Mutations in a nanobody designed against a nitrite reductase small subunit

The target was the small subunit of nitrite reductase (NAD(P)H) from Nitrospirota: MREEFKTHDQLDDGFCAVARVDEIPPGTGRTVKVAGKTVALFRVNDQFFAINNICPHEGGPLAKGRVKGFVVSCPWHDLAFDIRSGYGTDGGGYCVACYEVKVHDGQVYVKVRPKTF

The starting binder was a nanobody (VHH) of 120 residues: QVQLVESGGGMVQPGGSLRLSCAASGFTVSDYFMSWVRRAPGKGPEWVSYISSNGGLIIYADSVKGRFTISRDNAKNTLYLQMNSLKPEDTALYYCARKDQYGDDARIYWGQGTQVTVSS

The two are predicted to dock like this:
Amino acid sequence: MREEFKTHDQLDDGFCAVARVDEIPPGTGRTVKVAGKTVALFRVNDQFFAINNICPHEGGPLAKGRVKGFVVSCPWHDLAFDIRSGYGTDGGGYCVACYEVKVHDGQVYVKVRPKTF
Amino acid sequence: QVQLVESGGGMVQPGGSLRLSCAASGFTVSDYFMSWVRRAPGKGPEWVSYISSNGGLIIYADSVKGRFTISRDNAKNTLYLQMNSLKPEDTALYYCARKDQYGDDARIYWGQGTQVTVSS
Repeated sequence: MREEFKTHDQLDDGFCAVARVDEIPPGTGRTVKVAGKTVALFRVNDQFFAINNICPHEGGPLAKGRVKGFVVSCPWHDLAFDIRSGYGTDGGGYCVACYEVKVHDGQVYVKVRPKTF
Repeated sequence: QVQLVESGGGMVQPGGSLRLSCAASGFTVSDYFMSWVRRAPGKGPEWVSYISSNGGLIIYADSVKGRFTISRDNAKNTLYLQMNSLKPEDTALYYCARKDQYGDDARIYWGQGTQVTVSS
């Protein structure tokens, strides 16, 4: 295996297929892999949001965190992040990467921006 | 030599309006995720509004949705925040922020901020 995903898995401009809509229960998150990155993908109010899965405090898996509204709390130490922007909500100055998401024909696509920009 | 210079703050009565500007230099605003972040007295940073690099995604915090509008002028390399129906709880130092995302990392570059004070 040299290339994990071919161009036919992509919608356009570097978006990769990561999950079907019906695989993600409303109000929950799921860990997905995108371009070698571990991403937390959330479904809230029929919208999808993608952030880095790795909590910046000690690496807790944000996809397994408790979701209330648009805020996820890390299951290890309760640091909270707005899943739409990746900004921490606790006033501590933490943030996580957030990623562009598209939905097309029941398929969720996520793009991880190349570091070269 | 990245610079973000906020302006347009001031004192205003509840229900009033202000328009904040953020003049950027050393980079092109349309190449980055840009946001407005505020810090109320005694509190940490609170995200207010976010605009993606291509402008296709614009998001607001629930506390400001319907009252604030983020926009940008690419020709002037400037980010704006139109704030309407201001409330005392909007009192804060408002920062223009460039969110850099490198793989799994994210970093925030801030300006010096512009003070908004809403009181009678």

The site on the target consisted mostly of loops, running through much of Arg84 to Glu100 and from Arg113 to Phe117, together with the strand residues Lys37 and Asn52. All structures and binding outcomes were computed, not measured. Residues are numbered sequentially along each chain rather than by an antibody scheme. Each trial was compared with the best design so far, called the baseline. Initially this was the starting binder, which could not be placed reliably on the target.

Trial 1 introduced Gln101Leu, Gly103Trp, Asp104Tyr and Ile108Val into CDR3, the binder's third hypervariable loop, and was a predicted setback for binding. The loop became more hydrophobic and aromatic overall, but its placement remained too uncertain for contacts to explain the result.

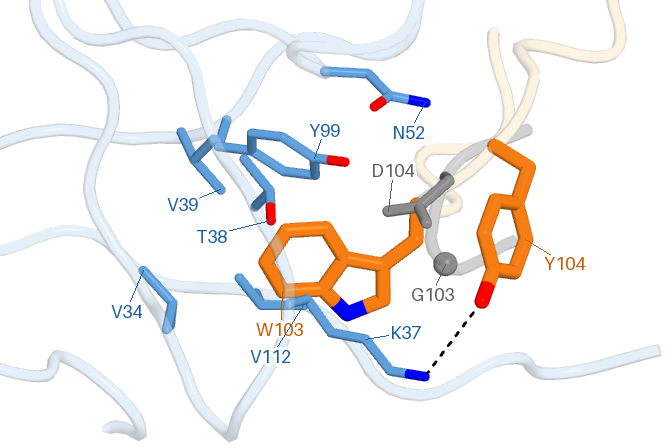
Gly103Trp and Asp104Tyr, with old side chains in gray, new ones in orange and target residues, including Lys37, Asn52 and Tyr99, in blue. In every panel, a dashed line is a polar contact in that particular model; the description keeps to bonds found in a majority of the models.

Once Gly103Leu was made in trial 2, the modelled interaction was undermined. Replacing glycine may have restricted the CDR3 backbone, although there was no dependable pose against which to check this.

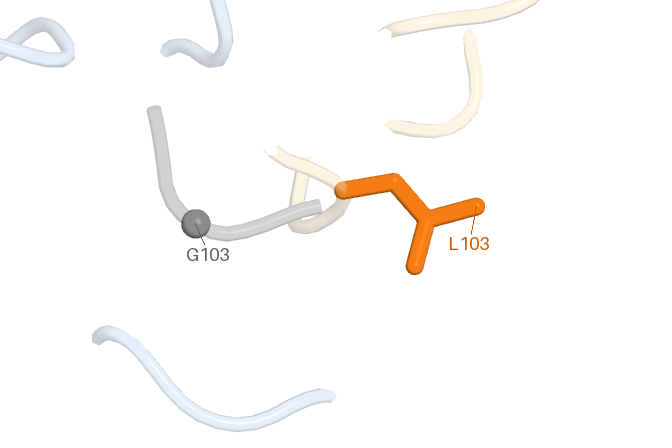
Gly103Leu, with the old binder laid onto the new pose and no target residue close enough to draw.

In trial 3 the binder was changed by Ala97Leu, at the base of CDR3. What followed was impaired predicted binding. With the binding mode unresolved, crowding by the larger side chain was only a possibility.

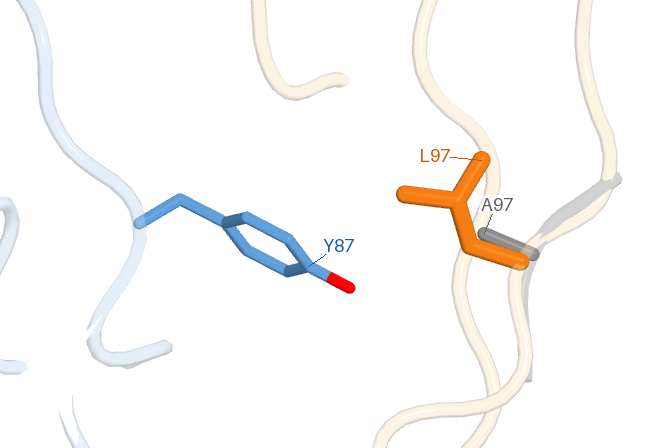
Ala97Leu with target Tyr87.

Trial 4 concerned Ser35Ile in CDR1 with Gln101Thr, Gly103Gln and Asp104Tyr in CDR3, and computed binding worsened. No reliable interface emerged, and the effects of the four mutations could not be separated.

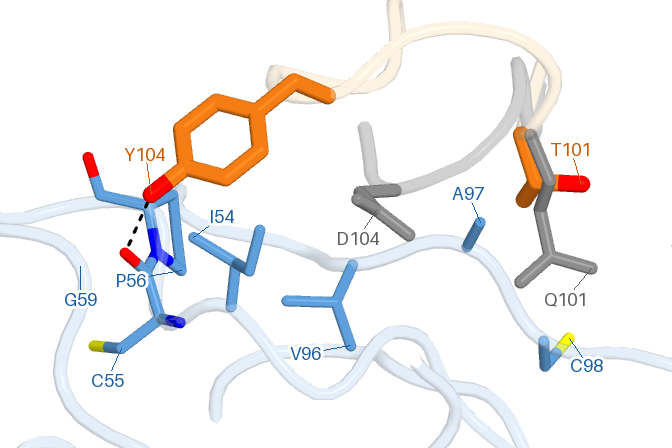
Asp104Tyr and Gln101Thr with target residues including Ile54, Pro56 and Cys98, the old binder overlaid on the new pose.

In silico, Gln101Leu alone (trial 5) lowered the expected affinity. This suggested that the polar amide suited this CDR3 position better than a hydrocarbon, though neither model offered trustworthy contacts.

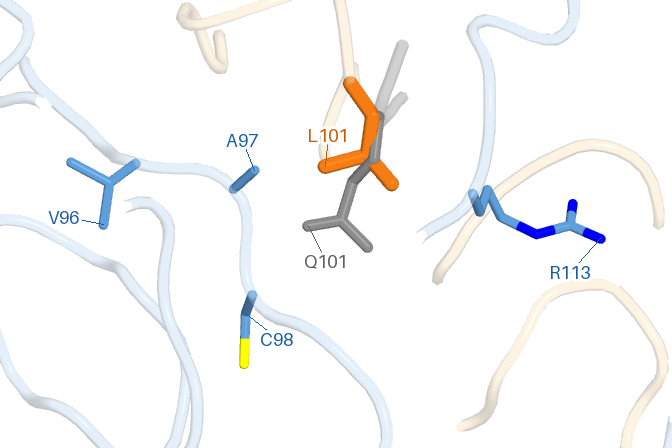
Gln101Leu with target Val96, Ala97, Cys98 and Arg113.

Trial 6, Lys99Gln in CDR3, gave a worse predicted binder. The side chain became shorter and lost its positive charge, but the uncertain placement left the cause open.

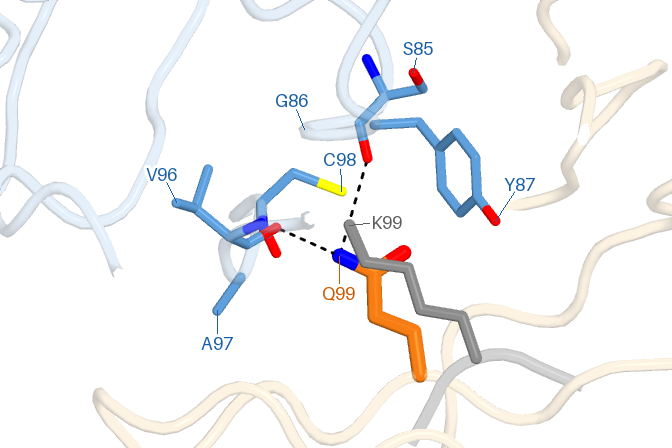
Lys99Gln with target Ser85 to Tyr87 and Val96 to Cys98.

Introduced in trial 7, Ile108Leu was about neutral for predicted binding. Exchanging similar hydrophobic side chains late in CDR3 did not settle the pose, and the baseline kept Ile108.

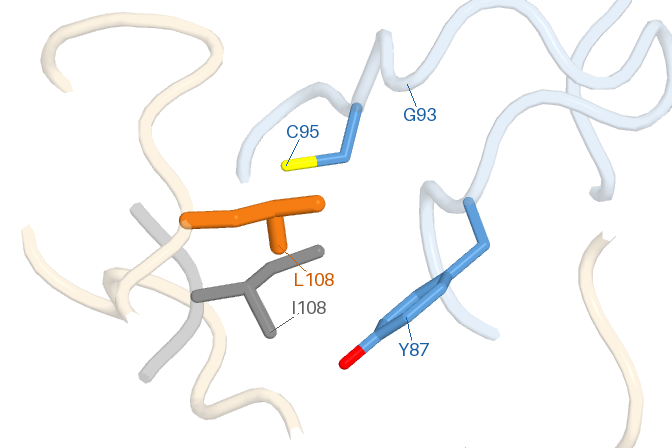
Ile108Leu with target Tyr87, Gly93 and Cys95.

With Asp104Ala in trial 8, the modelled interaction stayed roughly at the level of the baseline. The alanine made no lasting contact with the target, and the CDR3 carboxylate it replaced appeared to contribute little in this background. The mutation was not kept.

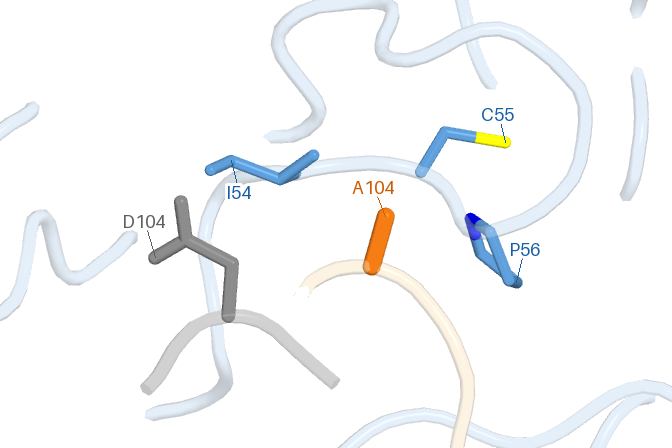
Asp104Ala with target Ile54, Cys55 and Pro56, the old binder overlaid on the new pose.

Trial 9 changed the binder by Lys99Leu, and predicted binding was impaired. There was again no reliable pose. Since both a polar and a hydrophobic replacement had fared worse, the charge or reach of this lysine probably mattered.

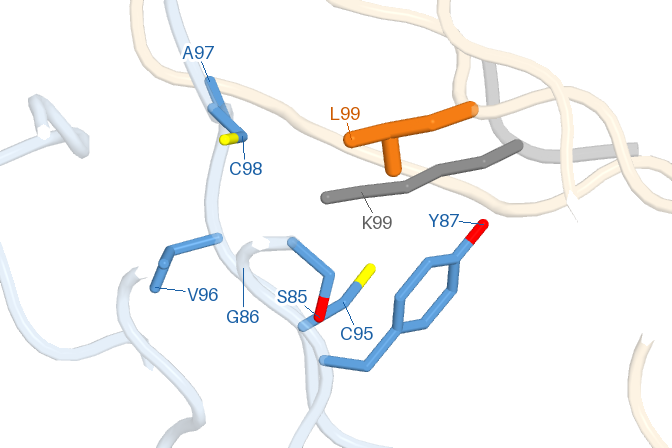
Lys99Leu with target Ser85 to Tyr87 and Cys95 to Cys98.

Trial 10 combined Ser35Asp in CDR1, Ile59Leu in CDR2, and Tyr102Arg and Gly103Arg in CDR3; computed binding worsened. Added arginines might be unwelcome near the target's basic residues, but no firm contacts supported this or singled out any one mutation.

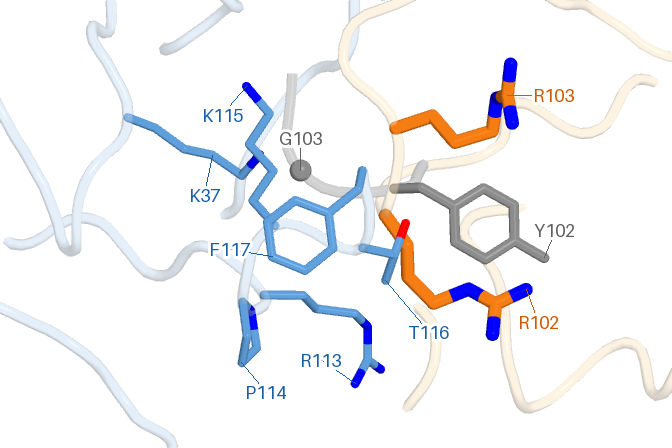
Tyr102Arg and Gly103Arg with target Lys37 and Arg113 to Phe117.

In silico, Gly55Arg in CDR2 (trial 11) raised the expected affinity, and this variant became the baseline. The arginine had no persistent partner on the target, so direct contacts did not explain the gain.

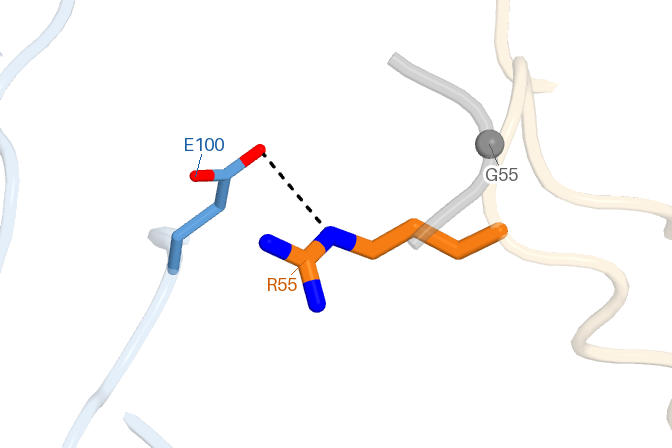
Gly55Arg with target Glu100.

Trial 12, Tyr102Asp in CDR3, gave a better predicted binder and was carried forward. The tyrosine had simply rested against target Lys115. The aspartate kept that contact, also lay against target Thr116, and hydrogen-bonded to both its backbone and its side chain. A compact hydrogen-bond acceptor seemed to suit this polar, positively charged stretch better than an aromatic ring. Elsewhere, binder Trp47 gained a hydrogen bond to the backbone of target Thr89.

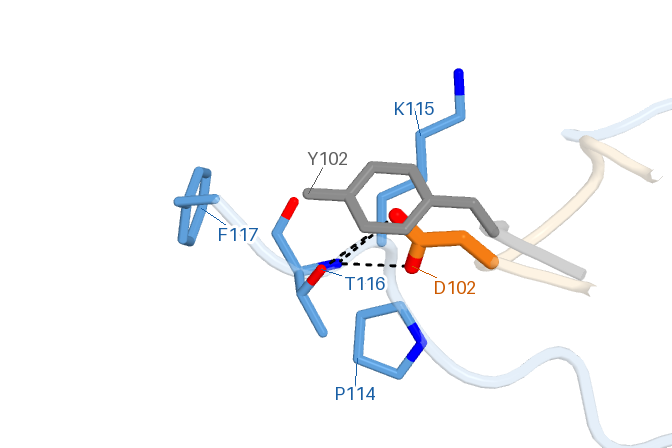
Tyr102Asp with target Pro114, Lys115, Thr116 and Phe117.

Introduced together in trial 13, Asp31Tyr, Phe33Ile and Met34Glu in CDR1 and Asp105Asn in CDR3 were a large improvement for predicted binding, and all four entered the baseline. Tyr31 packed against target Arg113, whereas Asp31 had lacked a stable partner. Ile33 retained the phenylalanine's contact with target Cys98 and added packing and a backbone hydrogen bond to target Tyr87, perhaps because a smaller side chain let the loop approach more closely. Residue 34 only grazed Tyr87 before and after, while Asn105 gave up a salt bridge to target Lys115 for marginal contacts. Binder Asn54 gained a hydrogen bond to target Glu100, although the Trp47 bond and the contact of binder Ala106 with target Cys95 were lost. No single mutation could be credited.

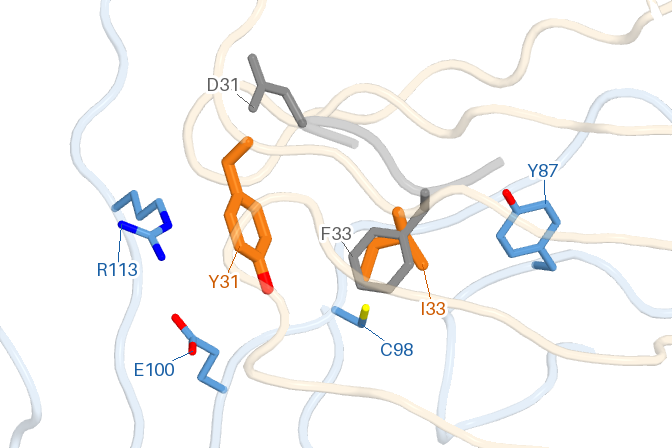
Phe33Ile and Asp31Tyr with target Tyr87, Cys98, Glu100 and Arg113.

Once Tyr31Asp, Arg55Ser, Gly56Asn and Asn105Asp were made across the three CDRs in trial 14, the modelled interaction was severely undermined. Asp31 formed a salt bridge with target Arg113, but Asp105 did not recover its own, and positions 55 and 56 still had no stable partners. Binder Ile33 lost its hold on target Tyr87 and Cys98. New contacts from binder Glu34 to Tyr87 and from binder Leu57 to target Arg84 apparently did not compensate, though the responsible mutation was not isolated.

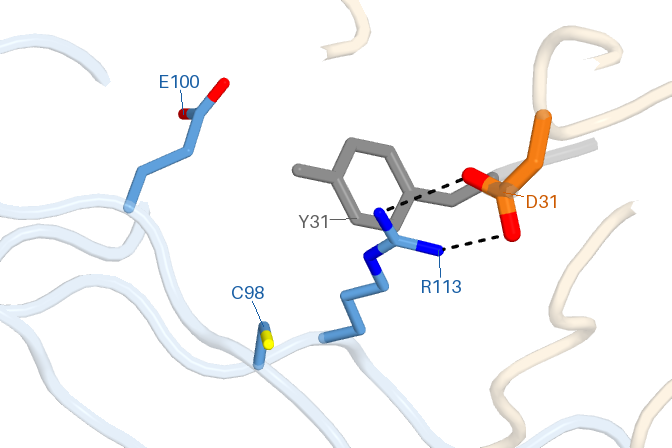
Tyr31Asp with target Cys98, Glu100 and Arg113.

In trial 15, CDR3 was changed by Asp104Arg. A large impairment of predicted binding followed. The aspartate had packed and formed a salt bridge with target Lys37, and made a backbone hydrogen bond to target Asn52, whereas the arginine merely brushed target Ile54. The binder shifted, separating its Tyr31 from target Arg113 and its Ile33 from target Tyr87. Given that alanine had been tolerated in the starting design, repulsion from Lys37 or added bulk may have mattered as much as the missing salt bridge.

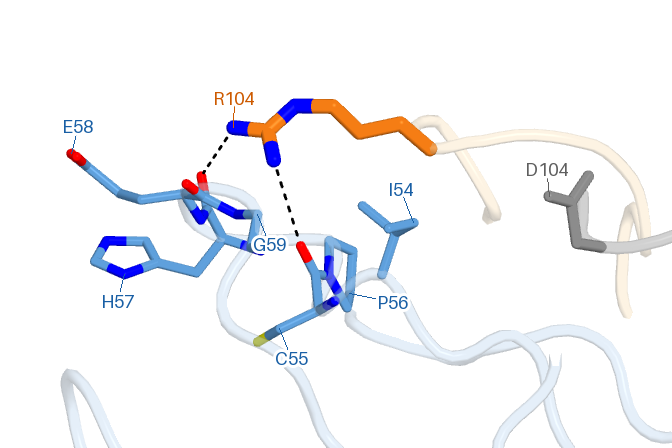
Asp104Arg with target Ile54 to Gly59, the old binder overlaid on the new pose.

Trial 16 concerned Ile59Trp in CDR2, and computed binding worsened sharply. Both side chains lay against target Arg84, which binder Leu57 now also touched, but binder Ile33 lost contact with target Cys98. The bulky indole may have disturbed the seating of CDR1, although these modest changes did not fully explain so large a drop.

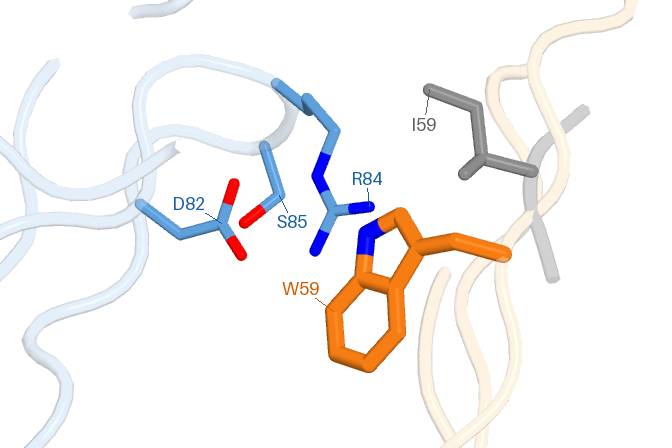
Ile59Trp with target Asp82, Arg84 and Ser85.

In silico, Ile33Leu, Glu34Asp and Ser35Glu in CDR1 with Tyr50Arg in CDR2 (trial 17) greatly lowered the expected affinity, and the binder could no longer be placed with confidence. In the baseline, Ile33 and Ser35 had each packed against and hydrogen-bonded to target Tyr87, and Tyr50 had rested on target Ser85. Long charged side chains may have fitted poorly there, but individual effects were not resolved.

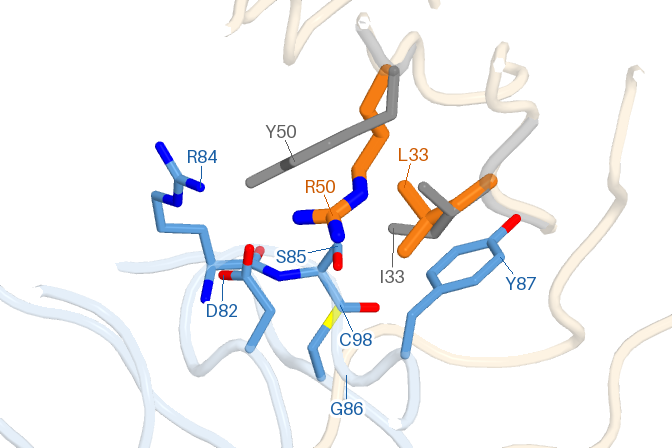
Tyr50Arg and Ile33Leu with target residues including Arg84, Ser85, Tyr87 and Cys98, the variant overlaid on the earlier pose.

Trial 18, Asp102Tyr in CDR3, gave a far worse predicted binder. The aspartate had lain against target Lys115 and hydrogen-bonded to the side chain of target Thr116 and the backbone of Thr116 and Phe117. The tyrosine held no lasting contact, and binder Tyr31 and Ile33 also parted from target Arg113 and Tyr87. Together with trial 12, this suggested that Asp102 helped to anchor the whole interface.

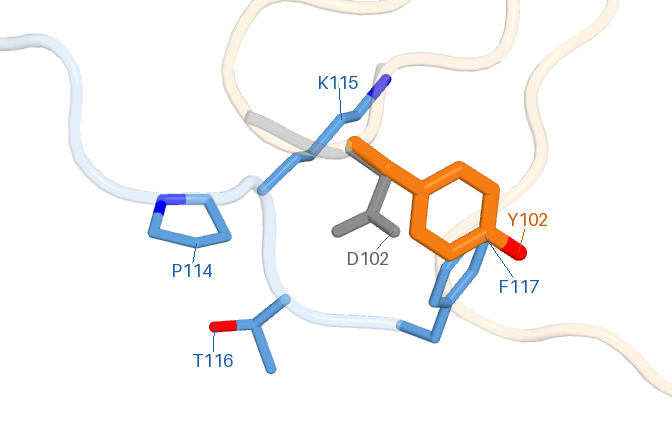
Asp102Tyr with target Pro114 to Phe117.

The best design overall came from trial 13. It carried Asp31Tyr, Phe33Ile, Met34Glu, Gly55Arg, Tyr102Asp and Asp105Asn, had a confidently modelled interface, and was predicted to bind far better than the starting binder.

Its sequence was: QVQLVESGGGMVQPGGSLRLSCAASGFTVSYYIESWVRRAPGKGPEWVSYISSNRGLIIYADSVKGRFTISRDNAKNTLYLQMNSLKPEDTALYYCARKDQDGDNARIYWGQGTQVTVSS

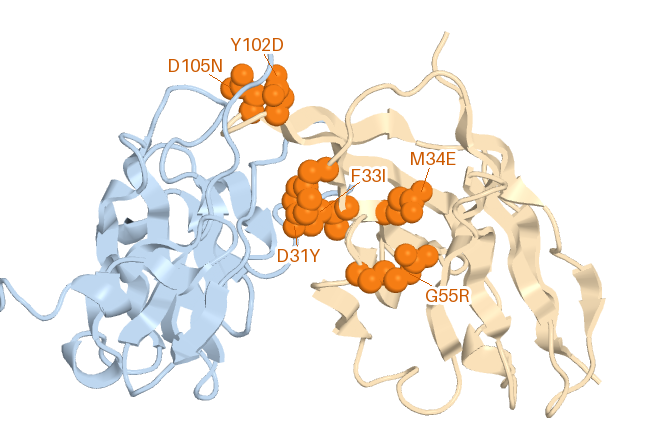
The final complex, with the target in pale blue, the binder in pale orange and side chains that differ from the start as orange spheres.

The predictions favored a binder that surrounded target Tyr87, using compact hydrophobic side chains at Ile33, Ala97 and Ile108 and a small hydroxyl at Ser35. Binder Lys99 lay along the same tyrosine and hydrogen-bonded to the target backbone at Ser85 and Val96, while the amide of binder Gln101 bonded to the backbone of target Cys98. Near the target's lysines, short acidic side chains were favored, with binder Asp102 at the Lys115 to Phe117 stretch and binder Asp104 at Lys37. Further packing came from binder Tyr31, Tyr50, Ile59, Ala106 and Trp110, against target Arg113, Ser85, Arg84, Val96 and Gly91, respectively. Binder Arg55 was favored without an evident contact.

The single mutations argued against leucine at binder positions 97, 101 or 103 and against replacing Lys99, all tested before the pose was reliable. They argued more strongly against tryptophan at 59, tyrosine at 102 and arginine at 104. A new contact, such as that of binder Leu57 with target Arg84, brought no net predicted benefit when the contacts of binder Ile33 were given up.